# Designing a minibinder against Ectocarpus Enhancer of rudimentary homolog

This site on Enhancer of rudimentary homolog from Ectocarpus mixes greasy side chains, charged groups and exposed backbone across strands and helices. A binder has to cover the nonpolar patches without leaving the polar groups between them short of partners.

Target sequence: MGYHTILLVQRDSVNSRMYYDLPSTSQAMERVVKMYEARLKEVNPRQVHITYDITDLYGFIDELGDLSALVANTDTGMYTPHGKAWIKEYLFKYFQQQAET

Starting design, a 94-residue minibinder: SRAERVAALDPDVQDLLRFFSSAVPVRREPPDLGIRIEDRKVSRNPDGSLRVRLRAVPLTPEEIARLPPFRGPNGLRLRIDLATGLVLVFDADQ

In silico complex, binder last:
Amino acid sequence: MGYHTILLVQRDSVNSRMYYDLPSTSQAMERVVKMYEARLKEVNPRQVHITYDITDLYGFIDELGDLSALVANTDTGMYTPHGKAWIKEYLFKYFQQQAET
Amino acid sequence: SRAERVAALDPDVQDLLRFFSSAVPVRREPPDLGIRIEDRKVSRNPDGSLRVRLRAVPLTPEEIARLPPFRGPNGLRLRIDLATGLVLVFDADQ
Repeated sequence: MGYHTILLVQRDSVNSRMYYDLPSTSQAMERVVKMYEARLKEVNPRQVHITYDITDLYGFIDELGDLSALVANTDTGMYTPHGKAWIKEYLFKYFQQQAET
Repeated sequence: SRAERVAALDPDVQDLLRFFSSAVPVRREPPDLGIRIEDRKVSRNPDGSLRVRLRAVPLTPEEIARLPPFRGPNGLRLRIDLATGLVLVFDADQ
């Protein structure tokens, strides 16, 4: 589970800036994954089965102009900002847990 | 100076200031990306790396019609406390 999290994304230009407002950090990280998976589907729309290595997801993250996770601190009402390195580490642990089930 | 205070911040906070300093409201994207992800499975390669496999299926028109309406502000403003690196978030119109 986790704290309310705002995900800030810039793909290439400042006009492509967007945010997601998610009730938990795990849902925000799932949104990062879904962004990549939707990109893969867009590139190969007829391909139903998609396979990738986590390092390909890291490459997608690295190519974004910006990616930040603002994780709520419920005591202060402020957010702790985290960048791409933190997000990649979170995603590795997130997927590692799924591999064990 | 402000420049010196910014340079002393955590690199992640400095990156966020670049994002914010453009003075463009960040737009909210709808929560749905037009696809449904099914049967995602994660496996470990022999070298210890992780591999992901899934099915990506476009949403049907009926599924799209049942999506909750997009709500909320079209942008955000951020205020970053340079002493702590913590972030306050406001609607773009405030």

All structures are computed rather than measured, and every verdict on binding rests on a prediction of the interface. Each step makes substitutions in the working design, the best so far, and is compared with it.

## 1. L86->I

L86, in the binder's fifth strand, packs against the target's M78 and T80. Changing it to isoleucine is predicted to impair binding, so leucine stays. I86 keeps M78 but loses T80, perhaps because branching closer to the backbone shortens its reach.

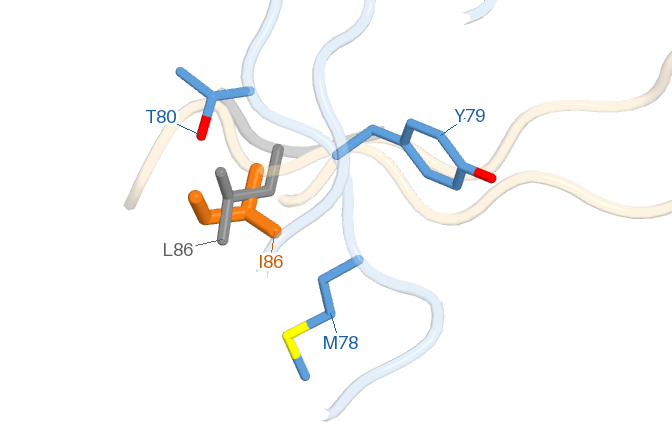
L86->I beside the target's M78, Y79 and T80, with the old side chain gray, the new one orange and target residues blue. The close-ups each come from a single predicted structure, whose polar contacts are dashed; the discussion ignores those that don't recur across predictions.

## 2. D15->V, R18->M, L33->K

In the binder's second helix, D15 and R18 graze the target's D66 and R17, respectively. Its loop residue L33 lies against the target's K34, M35 and A38. Predicted binding is about the same, and the set is dropped. V15 remains marginal, while M18 and K33 make no lasting contact with the target. The leucine's packing may therefore be dispensable.

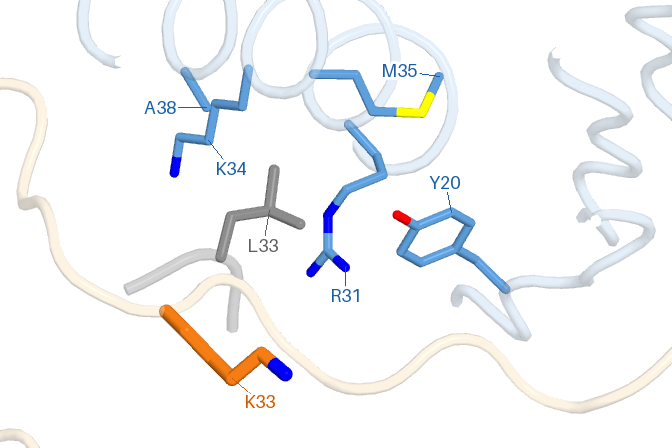
L33->K near the target's R31, K34, M35 and A38.

## 3. A8->N, R18->K, L88->E

Binder A8, in the first helix, has no stable contact, R18 brushes the target's R17, and L88 in the fifth strand rests on the target's M78. These substitutions are expected neither to help nor to hurt, and are not kept. All three positions keep their contact pattern. Glutamate can plausibly lay its methylene groups on the methionine while leaving its charge in water.

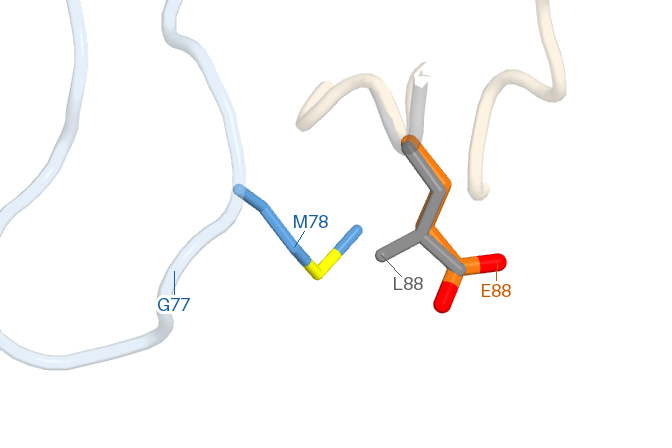
L88->E beside the target's G77 and M78.

## 4. R40->Y, R44->H, V89->Y

Binder loop residue R40 forms salt bridges with the target's E30 and E37. On the binder's strands, R44 skims the target's Q96 and V89 packs on its I6 and Y79. The combination is expected to hurt and is discarded.

Y40 trades the salt bridges for a hydrogen bond to target E37 and packing on E37 and F95. H44 only grazes target A99, and Y89 keeps the valine's partners. Lost charge pairing or extra bulk at 89 could be responsible, but this step cannot separate them.

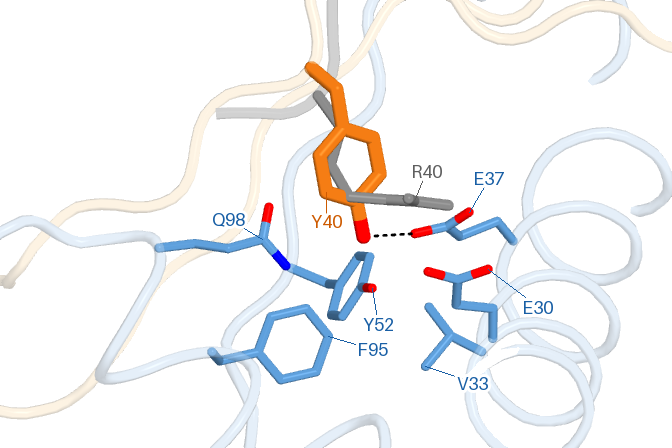
R40->Y among the target's E30, E37, Y52 and F95.

## 5. R27->I, L54->M, V87->K

Each old residue pairs with target backbone: R27 in a loop with Y19, L54 in the third strand with I50, and V87 in the fifth with Y79. L54 also packs on the target's E37, I50 and Y52, and V87 on its P81. The prediction is impaired binding, and the working design stands.

I27 and M54 keep their backbone bonds, though M54 loses target Y52. K87 loses both the pairing and the packing, and neighbouring binder L86 comes off the target. Since valine suits strands better than lysine, disruption here is a plausible cause, though unproven.

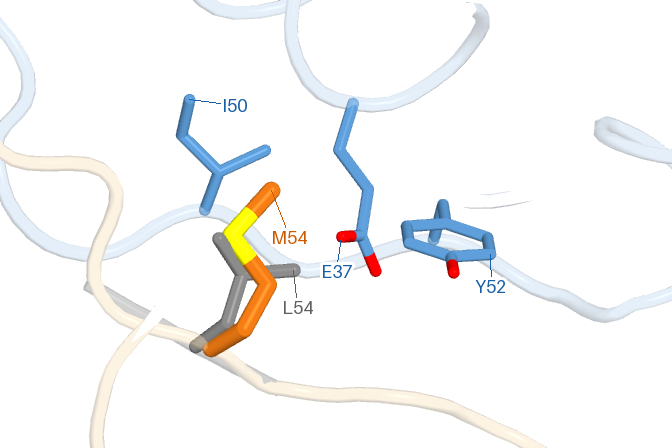
L54->M beside the target's E37, I50 and Y52.

## 6. V52->F, L54->F, P73->M

Binder V52 pairs with the target's Y52 and packs on it and F95, next to where binder L54 meets E37, I50 and Y52. The backbone of binder loop residue P73 bonds to target Y19. Little change in binding is predicted, so nothing is retained. F52 additionally reaches target I54, F54 reaches target L40, and M73 keeps the backbone bond. There seems to be room for rings, with no evident reward for filling it.

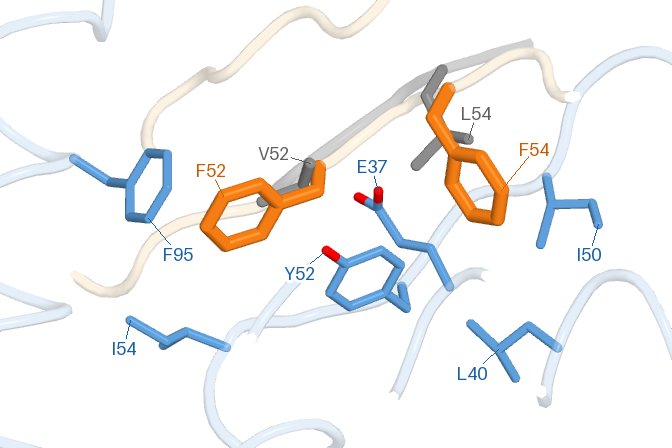
V52->F and L54->F against the target's L40, I50, Y52, I54 and F95.

## 7. E29->V, L33->T, V52->Y

In the binder's long loop, E29 pairs with target Y19 and packs on M18 and Y20, while L33 covers target K34, M35 and A38. Binder V52 sits on target Y52 and F95. Expected binding again holds level, and the set is left out. V29 keeps its backbone bond, T33 makes only glancing contact, and the new tyrosine reaches target I54. This fits the earlier hints that positions 33 and 52 are permissive.

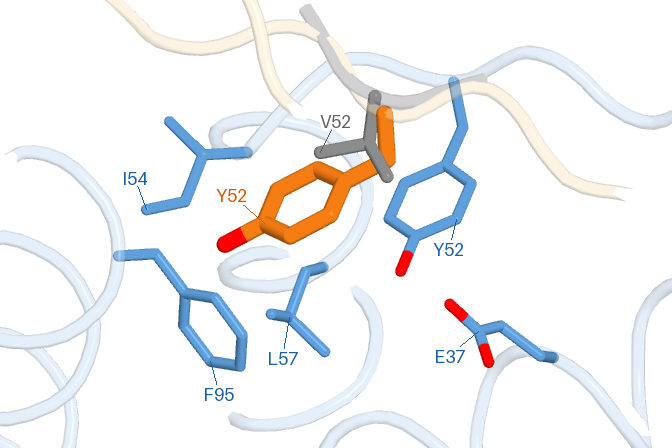
V52->Y near the target's Y52, I54 and F95.

## 8. N45->M

N45, in the binder's second strand, only just reaches the target's D53. Methionine makes no appreciable difference to predicted binding and is not adopted. It finds no stable partner, so a marginal polar contact is apparently cheap to lose.

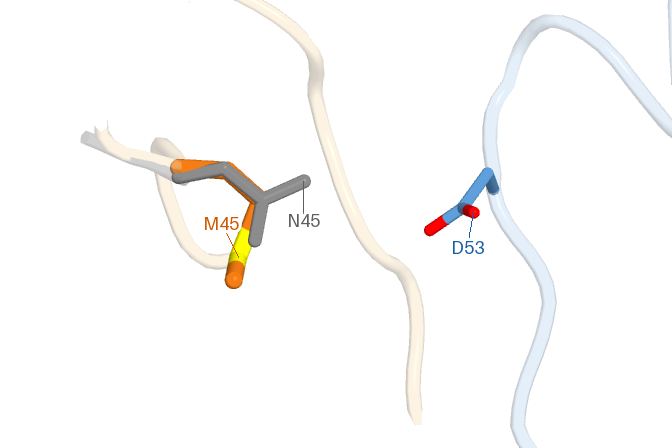
N45->M near the target's D53.

## 9. R53->K

Binder R53, in the third strand, lightly touches the target's I50 and T51. Lysine is expected to bind much as arginine does, and arginine stays. K53 packs on target T51, but exchanging one long cation for another probably alters little.

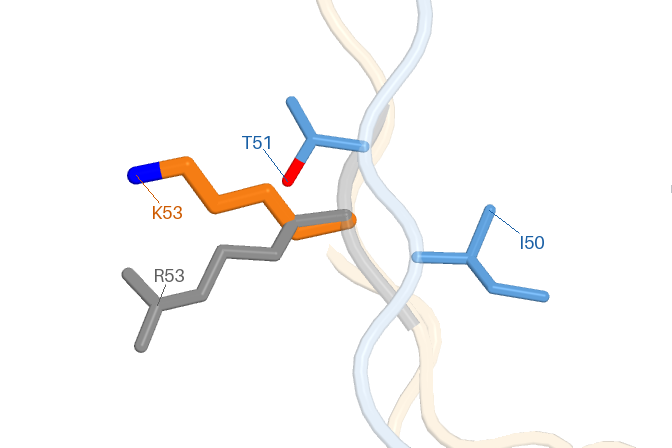
R53->K beside the target's I50 and T51.

## 10. L76->I

L76, in the binder's fourth strand, packs on the target's Y19. This substitution is predicted to improve binding and enters the working design. I76 touches the same tyrosine, and binder V87 gains packing on target L70. Isoleucine favors strands and may seat this part of the sheet better, though the contacts alone do not explain the gain.

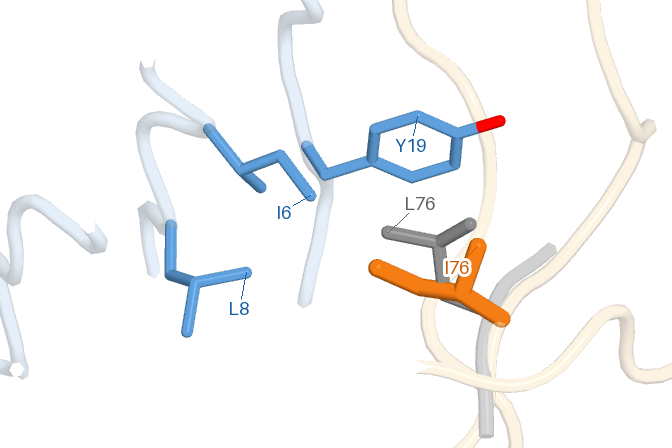
L76->I near the target's I6, L8 and Y19.

## 11. F19->W, A23->P, L86->E

In the working design, F19 of the second helix packs on target D66 and bonds through its backbone to target R17. Binder loop residue A23 has no regular partner, and L86 lies on target T76, M78 and T80. Together the substitutions leave predicted binding roughly unchanged and are set aside.

W19 spreads over the target's L8, V9, Q10, R17 and D66, hydrogen-bonding to D66. E86 bonds to target N73, T76 and T80, and P23 stays clear. Meanwhile binder F20 loses target L8 and binder E29 loses its pairing with Y19, so gains and losses may cancel.

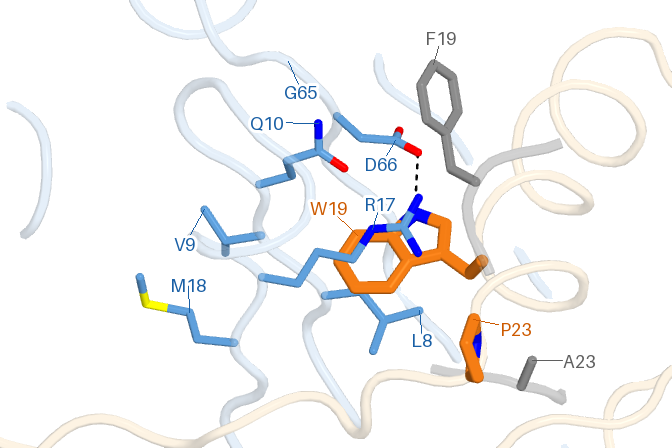
F19->W and A23->P near the target's L8, V9, Q10, R17 and D66.

## 12. R27->H, E29->N, I76->N

Binder R27 pairs with the backbone of target R17 and Y19, and E29 pairs with Y19 while packing on M18 and Y20. Binder I76 also rests on Y19. These changes are expected to hurt and go no further.

H27 keeps its bonds, but N29 and N76 barely reach the target, and binder P73 loses its bond to Y19. The likely cost is a looser hold around that tyrosine, whose ring a small amide covers poorly. No single substitution can be blamed.

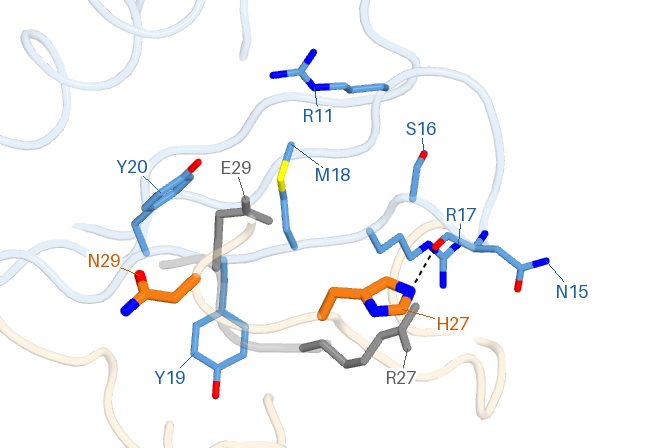
R27->H and E29->N along the target's R17, M18, Y19 and Y20.

## 13. F19->W, F20->Q, R27->D

Binder F19 contacts the target's R17 and D66, and its helix neighbour F20 packs on target L8, R17 and D66. Binder R27 pairs with the backbone of R17 and Y19. Binding is predicted to improve, and all three are carried forward.

W19 again covers target L8, V9, Q10, R17 and D66, with a hydrogen bond to D66, while Q20 withdraws from the interface. D27 keeps the Y19 pairing, packs on target M18 and Y20, and hydrogen-bonds to Y20. Tryptophan brought no net gain in step 11, so it may need the space that phenylalanine 20 vacates, or the aspartate may supply the benefit.

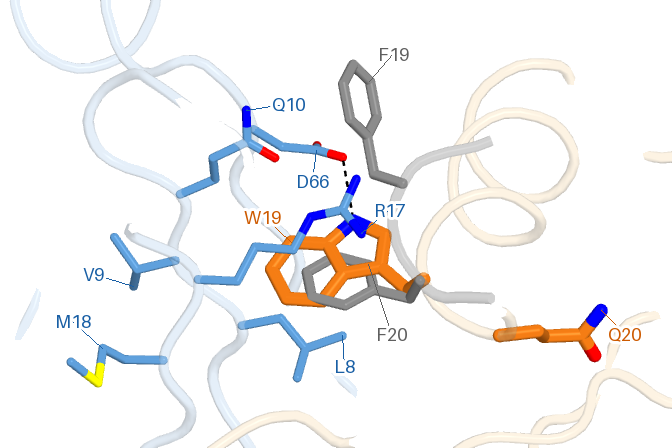
F19->W and F20->Q by the target's L8, V9, Q10, R17 and D66, with the old binder laid onto the new pose.

## 14. L86->E

Binder L86 still packs on the target's M78 and T80. On its own, glutamate is predicted to impair binding, so leucine remains. E86 keeps that packing and adds hydrogen bonds to target N73 and T80, while binder P73 loses its bond to target Y19. The new bonds may not repay the cost of drawing a carboxylate out of water.

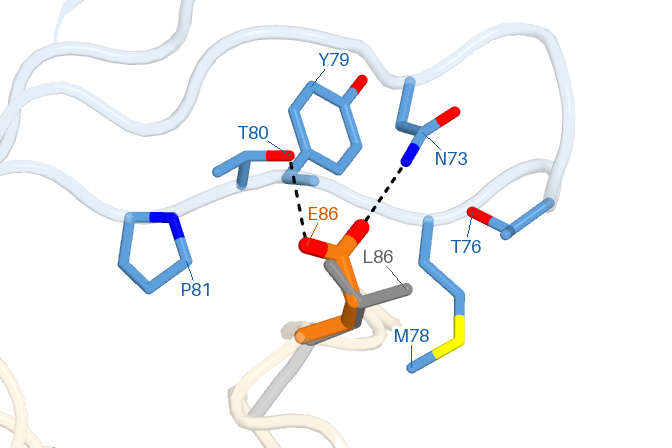
L86->E among the target's N73, M78 and T80.

## 15. V26->L, D32->K, R51->Q

In the binder's long loop, V26 packs on target Y19 and D32 grazes target A38. R51, in the third strand, packs on target T51 and forms a salt bridge with D53. No real shift in binding is expected, and the working design is unchanged. L26 and Q51 preserve the packing, K32 has no lasting contact, and the salt bridge disappears, suggesting that it contributes little.

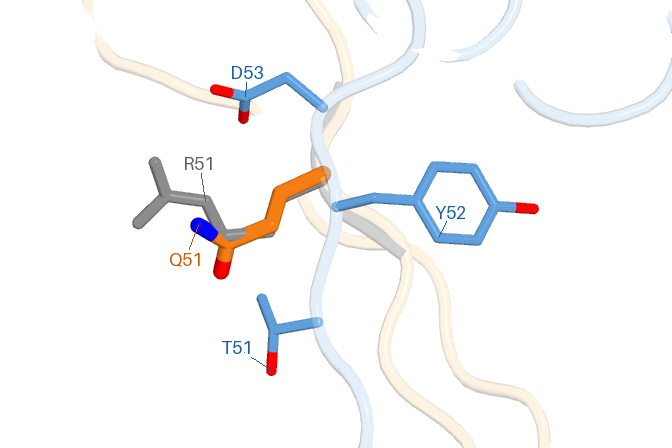
R51->Q beside the target's T51, Y52 and D53.

## 16. P30->K, L78->I, L86->E

Binder loop residue P30 brushes target R31, L78 in the fourth strand barely reaches target L8 and L70, and L86 lies on target M78 and T80. This set is expected to help and joins the working design.

I78 packs on target L8, K30 has no stable contact, and E86 touches only M78, without its earlier hydrogen bonds. In the binder's second helix, L16 gains target L70 and D12 shifts from G83 to P81 and H82. Because the glutamate alone was predicted to hurt, the gain probably comes from the other substitutions or from the combination.

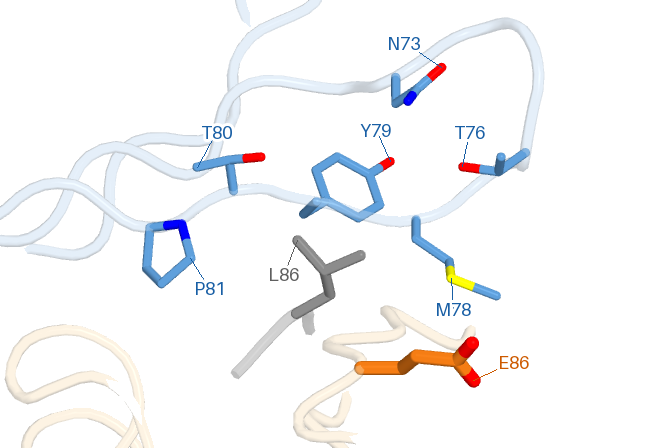
L86->E near the target's N73, M78 and T80.

## 17. R40->Y

Binder R40 still forms salt bridges with the target's E30 and E37. Tyrosine leaves predicted binding about where it was and is not taken up. Y40 hydrogen-bonds to target E37 and Y52 and packs on E37 and F95, apparently compensating for the lost charge pairs. This points toward R44->H or V89->Y as the problem in step 4, although the background has since changed.

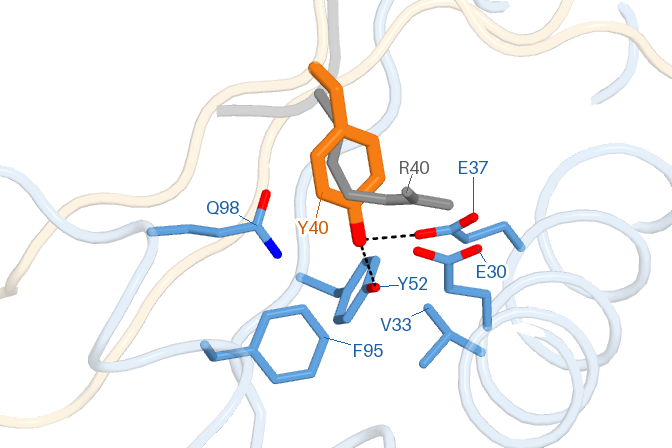
R40->Y among the target's E30, E37, Y52 and F95.

## The resulting design

The best design comes from step 16 and carries F19->W, F20->Q, R27->D, P30->K, L76->I, L78->I and L86->E. It is predicted to bind far better than the start, with a confidently modelled interface.

Final sequence: SRAERVAALDPDVQDLLRWQSSAVPVDREKPDLGIRIEDRKVSRNPDGSLRVRLRAVPLTPEEIARLPPFRGPNGIRIRIDLATGEVLVFDADQ

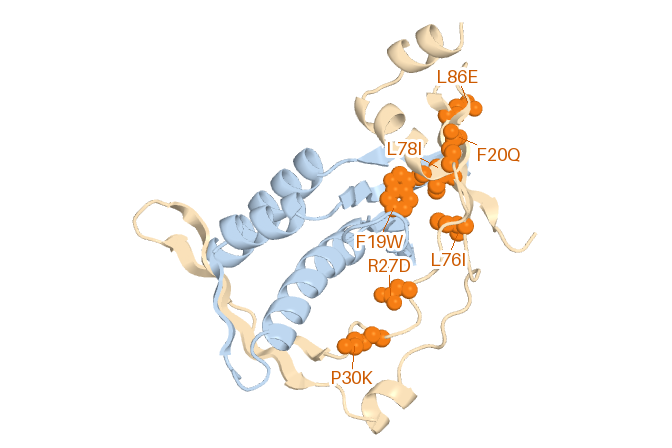
The whole final complex, with the target pale blue, the binder pale orange and side chains that differ from the start as orange spheres.

## What this target wants

The predictions favor backbone pairing backed by nonpolar packing. Binder L50, V52 and L54 pair with the target's I54, Y52 and I50, binder V87 with Y79, and the loop through position 27 with Y19.

On the target's sheet, they favor branched hydrophobes: isoleucine at binder 76 against Y19, the clearest single gain, and possibly at 78 against L8. Tryptophan at 19, spanning target L8 to Q10 and bonding to D66, is favored in company with Q20 and D27.

Binder 40 accepts arginine or tyrosine facing target E37, and positions 33, 45, 51, 52, 53 and 88 appear tolerant. Extra bulk or hydrogen bonds are no guarantee of a predicted gain. The predictions argue against isoleucine or glutamate as a lone change at 86 and, less certainly because they came in groups, against lysine at 87 and asparagines at 29 and 76 that loosen the hold on the target's Y19.